A nanobody against a secreted protein from Leotiomyceta

The surface this nanobody covers, on a secreted protein from Leotiomyceta fungi, is made of strands and neighbouring loops that mix aromatic, aliphatic, polar and charged side chains.

Target sequence: MKVSISLIVATLATSVFADLHYTGICVDNPAKGVTVYNKQATEKACAAYKNRNRGDAQWDRCPDCTLKSDHDILFYCQTAAQHIGGDELEYYCKQNGASSSIAW

Starting nanobody: QVQLQESGGGLVQPGGSLRLSCAASGFTFSNYVMSWVRQAPGEGREWVSSISPGDGDAYYADSVKGRFTIARDNVKNTLYLLMDSLKSDDTAVYYCARSSGRIPFEFDSWGQGTQVTVSS

Predicted structure:
Amino acid sequence: MKVSISLIVATLATSVFADLHYTGICVDNPAKGVTVYNKQATEKACAAYKNRNRGDAQWDRCPDCTLKSDHDILFYCQTAAQHIGGDELEYYCKQNGASSSIAW
Amino acid sequence: QVQLQESGGGLVQPGGSLRLSCAASGFTFSNYVMSWVRQAPGEGREWVSSISPGDGDAYYADSVKGRFTIARDNVKNTLYLLMDSLKSDDTAVYYCARSSGRIPFEFDSWGQGTQVTVSS
Repeated sequence: MKVSISLIVATLATSVFADLHYTGICVDNPAKGVTVYNKQATEKACAAYKNRNRGDAQWDRCPDCTLKSDHDILFYCQTAAQHIGGDELEYYCKQNGASSSIAW
Repeated sequence: QVQLQESGGGLVQPGGSLRLSCAASGFTFSNYVMSWVRQAPGEGREWVSSISPGDGDAYYADSVKGRFTIARDNVKNTLYLLMDSLKSDDTAVYYCARSSGRIPFEFDSWGQGTQVTVSS
């Protein structure tokens, strides 16, 4: 006959981790189409996010946020427990002099 | 098997330009962050530039901003670095690198490198 509407609605559920990330950096945009890594802002934003306590949601705290690198090539903020929210990281990047953020 | 093969290096005068290429095979190229990393004689490796999957948003080290352009061709599975206004400090072996699937700034595959020499 026909497919139940309730089955379609059930597939729209998203987990609390849908927009959360393991890693992030701060960046500047000094010219159109040019994005430049900002190390100082990345360091400061990572420390600030680690001290964040805005509530009980996954993105409201990041107790395991720490600055990491692969053989000192590039430094990034990492949370193995997936606490980084994109909007939240961008807030801290901007507070520390960067233009925006990239997270993964 | 992942393979990355750089080309286009050479000797150039200060203020000159070069285009580096990196031919990629053995993986779905368009799904990965791709990077250029360089190493000058007697120094550690220095990240130069990365480009995101798909749409290819690009980001650069401060030392090369405004002079270098990273690009990708997902049809030809080729990564490029267009280098303008070259300086002696740009002399290095330039490596193409693929990011790991978990952390874009941890590199799990590397090419053999191509030498760029900027001298007057």

The structures and binding effects described here are all computed, and only experiments could confirm them. Residues are numbered sequentially along each chain, not by an antibody scheme. Each variant is made from the best design so far, called the parent, and compared with it.

1. Q: The starting nanobody has no reliable placement on the target, so its CDR3 residue F107 has no contacts to inspect. Does F107R make it stick better? A: No, predicted binding is worse. The variant cannot be placed either, so contacts cannot explain the cost of trading a ring for a charge. F107 stays.

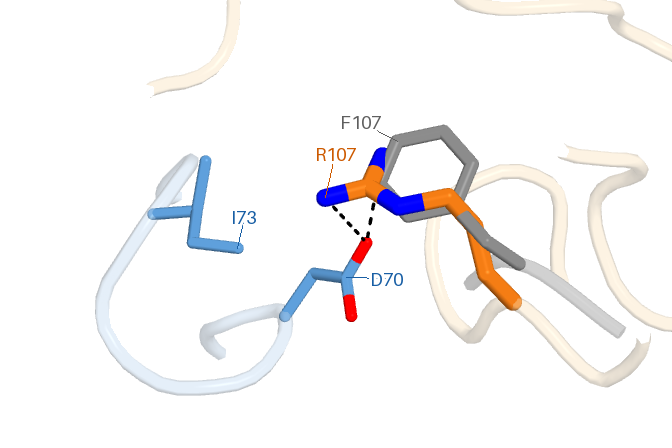
F107R, with the old side chain in gray, the new one in orange, and target D70 and I73 in blue. Here and below, any dashes link polar atoms that lie close in one sampled model; only those that persist from model to model count as bonds in the text.

2. Q: Binder I103, also in CDR3, likewise has no assignable partner. Should I103T be considered a downgrade? A: No, it is a predicted upgrade and becomes the parent. The nanobody now takes a defined position, with T103 against target T23. Threonine keeps the branched shape of isoleucine but is smaller and carries a hydroxyl, which may suit this polar neighbour.

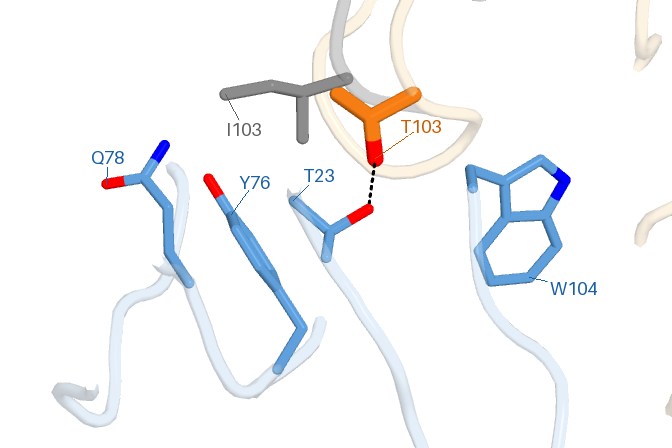
I103T with target T23, Y76, Q78 and W104.

3. Q: Binder V33, in CDR1, makes no consistent contact with the target. Would V33A disrupt binding? A: Yes, modelled binding weakens, and V33 stays. The placement becomes uncertain, perhaps because valine's extra methyl groups support the nanobody's own loops.

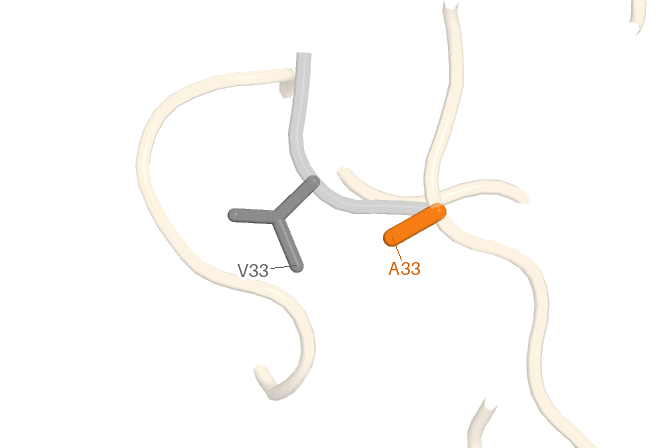
V33A, with no target residue near enough to draw.

4. Q: Binder F105, in CDR3, nestles among target I25, L74, Y76 and W104. Does F105L tighten binding? A: No, predicted binding is far worse, and F105 stays. No dependable arrangement of the complex remains. Leucine is also hydrophobic, so this patch probably needs the size and flat face of the ring.

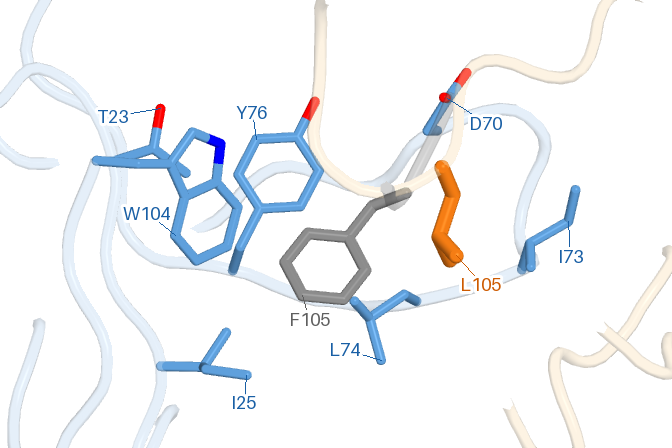
F105L with target T23, I25, D70, I73, L74, Y76 and W104.

5. Q: Binder S52, in CDR2, has no lasting partner on the target. Is S52N a step down from the parent? A: No, it is a computed step up and is carried forward. N52 rests against target W104 and hydrogen-bonds to it, plausibly because the amide reaches farther than serine's hydroxyl. Meanwhile, binder T103 exchanges its packing against target T23 for a hydrogen bond to target Q78.

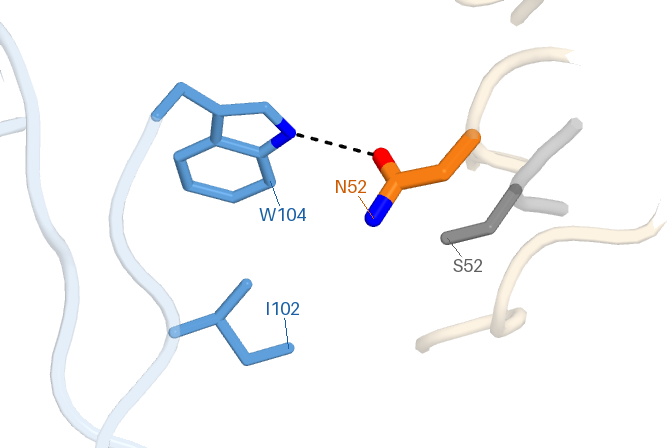
S52N with target I102 and W104.

6. Q: Binder T103 now lies against target Y76 while bonding to target Q78. Would T103R disturb binding? A: Yes, severely, according to the prediction, so T103 stays. The nanobody loses its defined position. Since threonine outperforms both isoleucine and arginine, the site seems to prefer a side chain that is both small and polar.

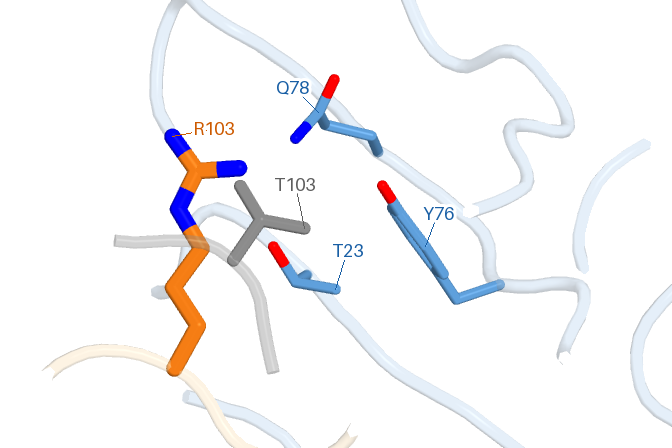
T103R with target T23, Y76 and Q78.

7. Q: Binder D57 in CDR2 and G101 in CDR3 have no regular target contacts, and binder R102 only grazes target Y22. Does D57Y/G101S/R102G make the nanobody stick better? A: Yes, predicted binding improves, and all three substitutions are kept. Y57 hydrogen-bonds to target T35 and lies against both T35 and target I102. S101 finds no steady partner, G102 brushes target T23, and binder T103 loses its bond to target Q78. Tyrosine's ring offers an appealing explanation, but the gain cannot be assigned to any one substitution.

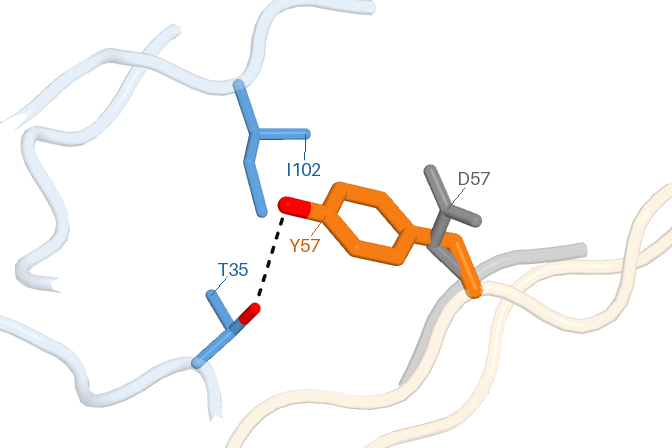
D57Y with target T35 and I102.

8. Q: In this parent, binder V33 lightly touches target W104. Is V33A a downgrade in this setting? A: Yes, it is a predicted downgrade, and valine remains. A33 has no consistent contact, and binder P104 comes away from target T23, although binder E106 gains packing against target Y76. Alanine has now done worse in two backgrounds, suggesting that valine's bulk helps position its neighbours.

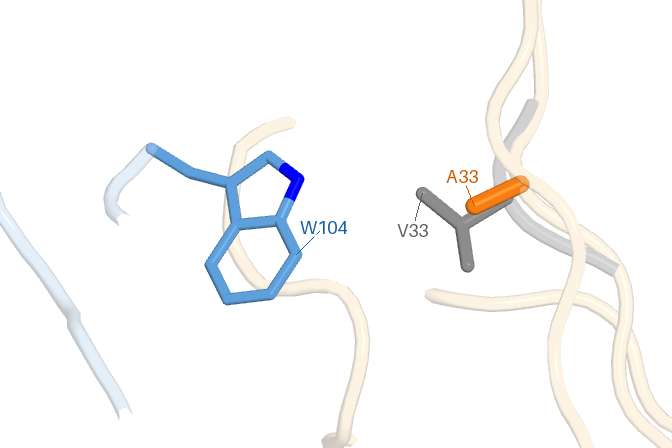
V33A with target W104.

9. Q: Binder A58, in CDR2, just brushes target T35. Would A58L disrupt binding? A: Yes, modelled binding is badly disrupted, and A58 stays. The complex is too uncertain to show new contacts. A larger side chain may disturb this stretch of CDR2, including the adjacent Y57.

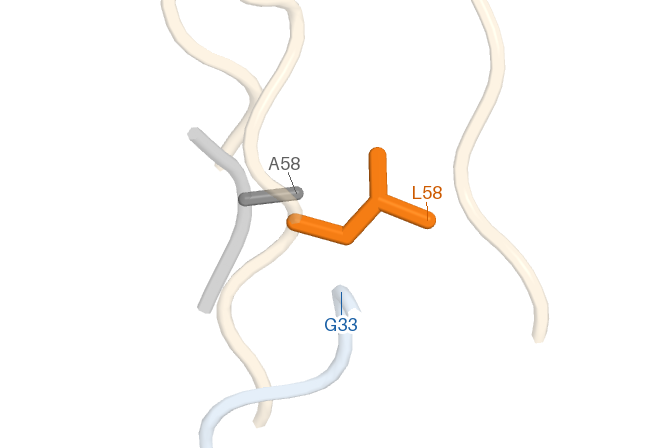
A58L with target G33.

10. Q: Binder P104, in CDR3, sits against target T23 and W104. Does P104L strengthen the hold? A: No, predicted binding is much weaker, so P104 is retained. The variant has no trustworthy placement. Proline restricts the backbone, and leucine may fail to preserve the loop shape that presents binder T103 and F105.

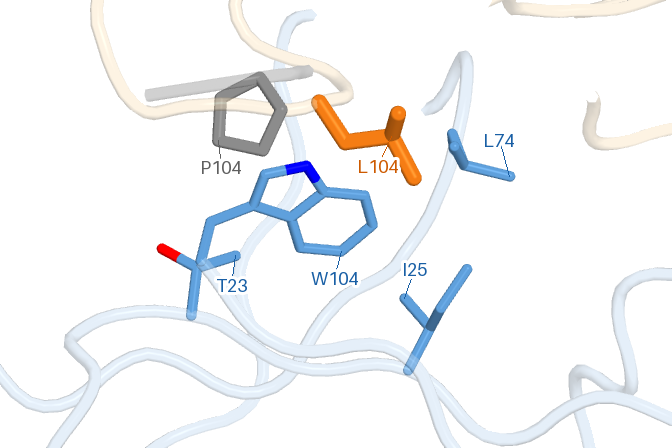
P104L laid onto the parent's pose, with target T23, I25, L74 and W104.

11. Q: Binder V33 still only skims target W104. Should the larger side chain of V33Y count as a downgrade? A: Yes, a large one in the prediction, and the parent stands. The nanobody no longer settles in a clear position. With alanine apparently too small and tyrosine probably too large, this looks like a site with little tolerance for changes in size.

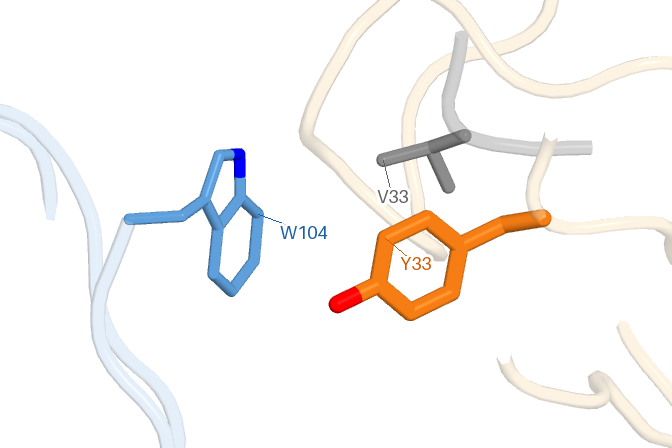
V33Y with target W104.

12. Q: In the binder's CDR2, P53 has no stable contact, Y57 engages target T35 and I102, and A58 grazes target T35. Would P53W/Y57I/A58L upset binding? A: Yes, computed binding falls sharply, and none of the three is kept. No reliable contacts can be read. A58L was very damaging alone and may be enough to explain this, so we learn little about the other two.

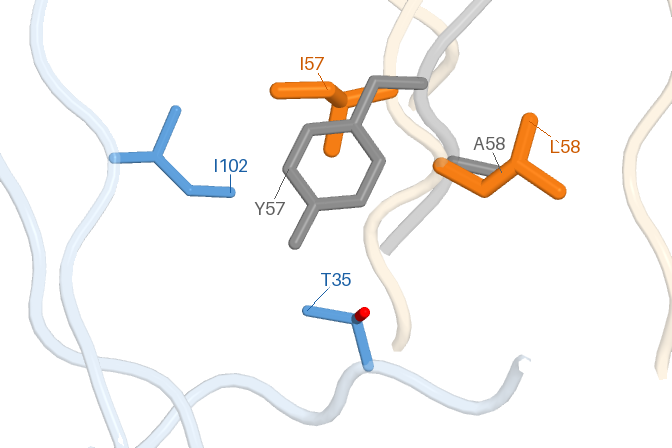
Y57I and A58L laid onto the parent's pose, with target T35 and I102.

13. Q: Binder D108, in CDR3, makes no sustained contact with the target. Does D108E help the nanobody stick? A: Yes, predicted binding improves, giving a new parent. E108 has no steady contact either, but the interface shifts. Binder V33 now packs against target W104, while binder N52 and Y59 let go of it, and binder T103 both packs against and hydrogen-bonds to target T23. Adding one methylene at the same charge presumably acts indirectly, through the set of the loop.

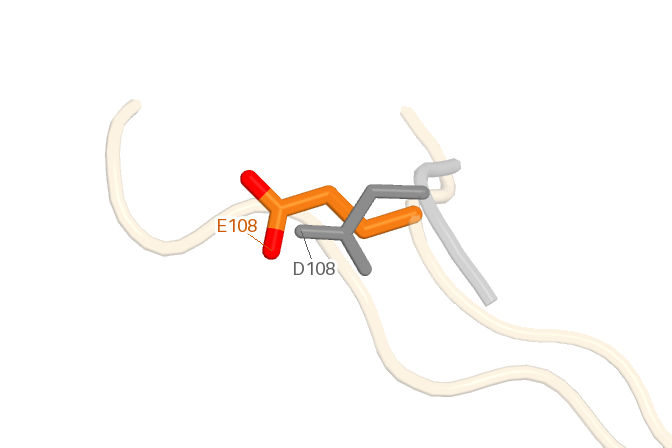
D108E, with no target residue near enough to draw.

14. Q: Binder P104 now rests on target W104. Is P104M a step down? A: Yes, a steep predicted drop, and proline stays. M104 still meets target W104, but binder V33 loses that tryptophan and binder T103 loses both its packing and its bond with target T23. As with leucine, a hydrophobic side chain seems unable to replace proline's backbone constraint.

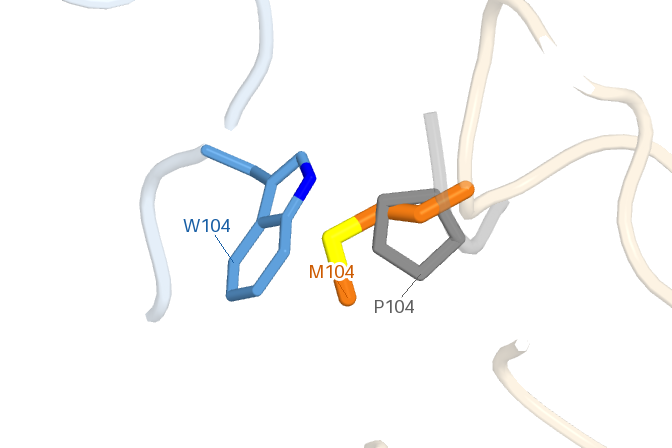
P104M with target W104.

15. Q: Binder Y57 engages target T35 and I102, and binder G102 grazes target W104. Binder E106, in CDR3, forms a salt bridge with target K68, hydrogen-bonds to target Y76, and lies against both Y76 and the like-charged target D70. Would Y57F/G102Y/E106Q disrupt binding? A: No, predicted binding looks about the same, and the parent is retained. F57 keeps the packing without the hydrogen bond, Y102 meets target Y22 and makes a backbone hydrogen bond to target T23, and Q106 only brushes target D70, Y76 and Q78. Binder N52 and Y59 regain target W104 as V33 leaves it, while Y59 loses target I25 and T103 its bond to target T23. Gains may offset losses, so no single substitution is shown to be neutral.

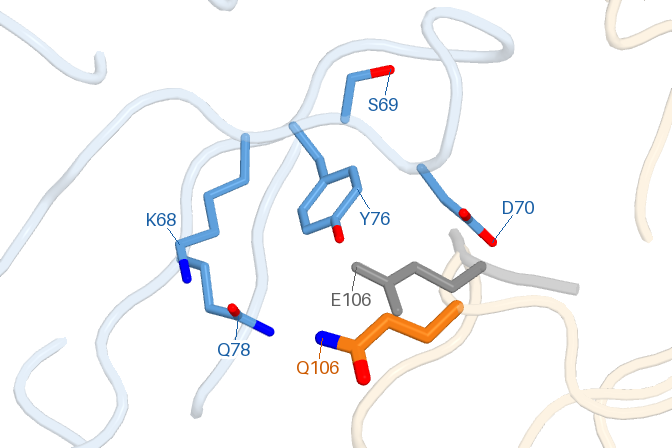
E106Q with target K68, S69, D70, Y76 and Q78.

16. Q: Binder Y57 and Y59, in CDR2, both cover target T35 and I102, with Y59 also reaching target I25. Binder F105 contacts target T23, G24, I25, L74 and Y76. Does Y57W/Y59R/F105L improve the grip? A: No, modelled binding is far worse, and the parent stands. The complex loses its defined arrangement. F105L alone was very costly earlier and is a likely contributor, though the other two may add to the harm.

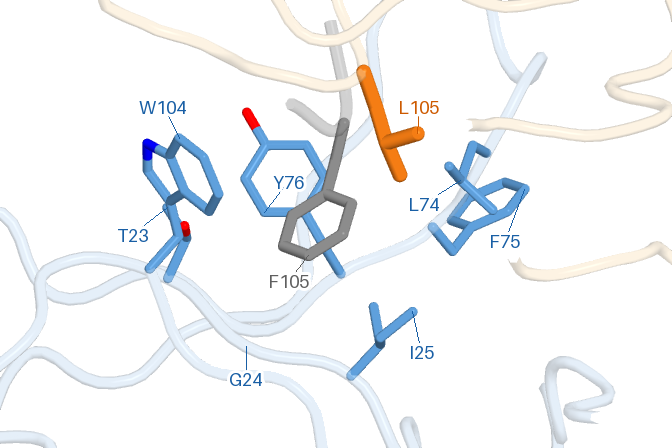
F105L laid onto the parent's pose, with target T23, G24, I25, L74, F75, Y76 and W104.

The best design overall is variant 13, which carries S52N/D57Y/G101S/R102G/I103T/D108E. It has a confidently modelled interface and is predicted to bind far better than the start.

Final nanobody: QVQLQESGGGLVQPGGSLRLSCAASGFTFSNYVMSWVRQAPGEGREWVSSINPGDGYAYYADSVKGRFTIARDNVKNTLYLLMDSLKSDDTAVYYCARSSSGTPFEFESWGQGTQVTVSS

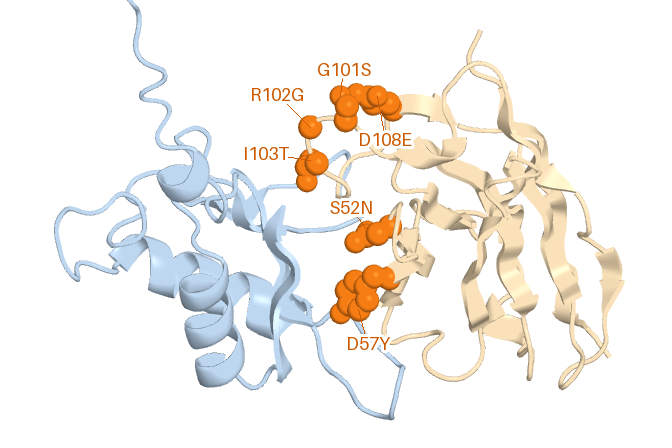
The final complex, with the target in pale blue, the binder in pale orange, and side chains that differ from the start as orange spheres.

What does this target want from a binder? In CDR3, the predictions favor a small polar threonine at 103 against target T23, a proline at 104 against target W104, and a phenylalanine at 105 on the patch around target I25, L74 and Y76. They also favor a medium-sized valine at binder position 33 and, probably indirectly, glutamate over aspartate at 108.

In the favored design, aromatic rings at binder positions 57 and 59 cover target T35 and I102, and binder E106 pairs with target K68, though none of these positions is tested alone. Binder F107 and framework residues V37, R45, W47 and W110 surround target I73. Binder Y60 forms backbone hydrogen bonds with target T35 and Y37, while binder D62 and K65 rest against target V36.

The predictions argue against arginine at binder position 103 or 107, a flexible hydrophobic replacement for P104, leucine at 58 or 105, and either shrinking V33 or greatly enlarging it.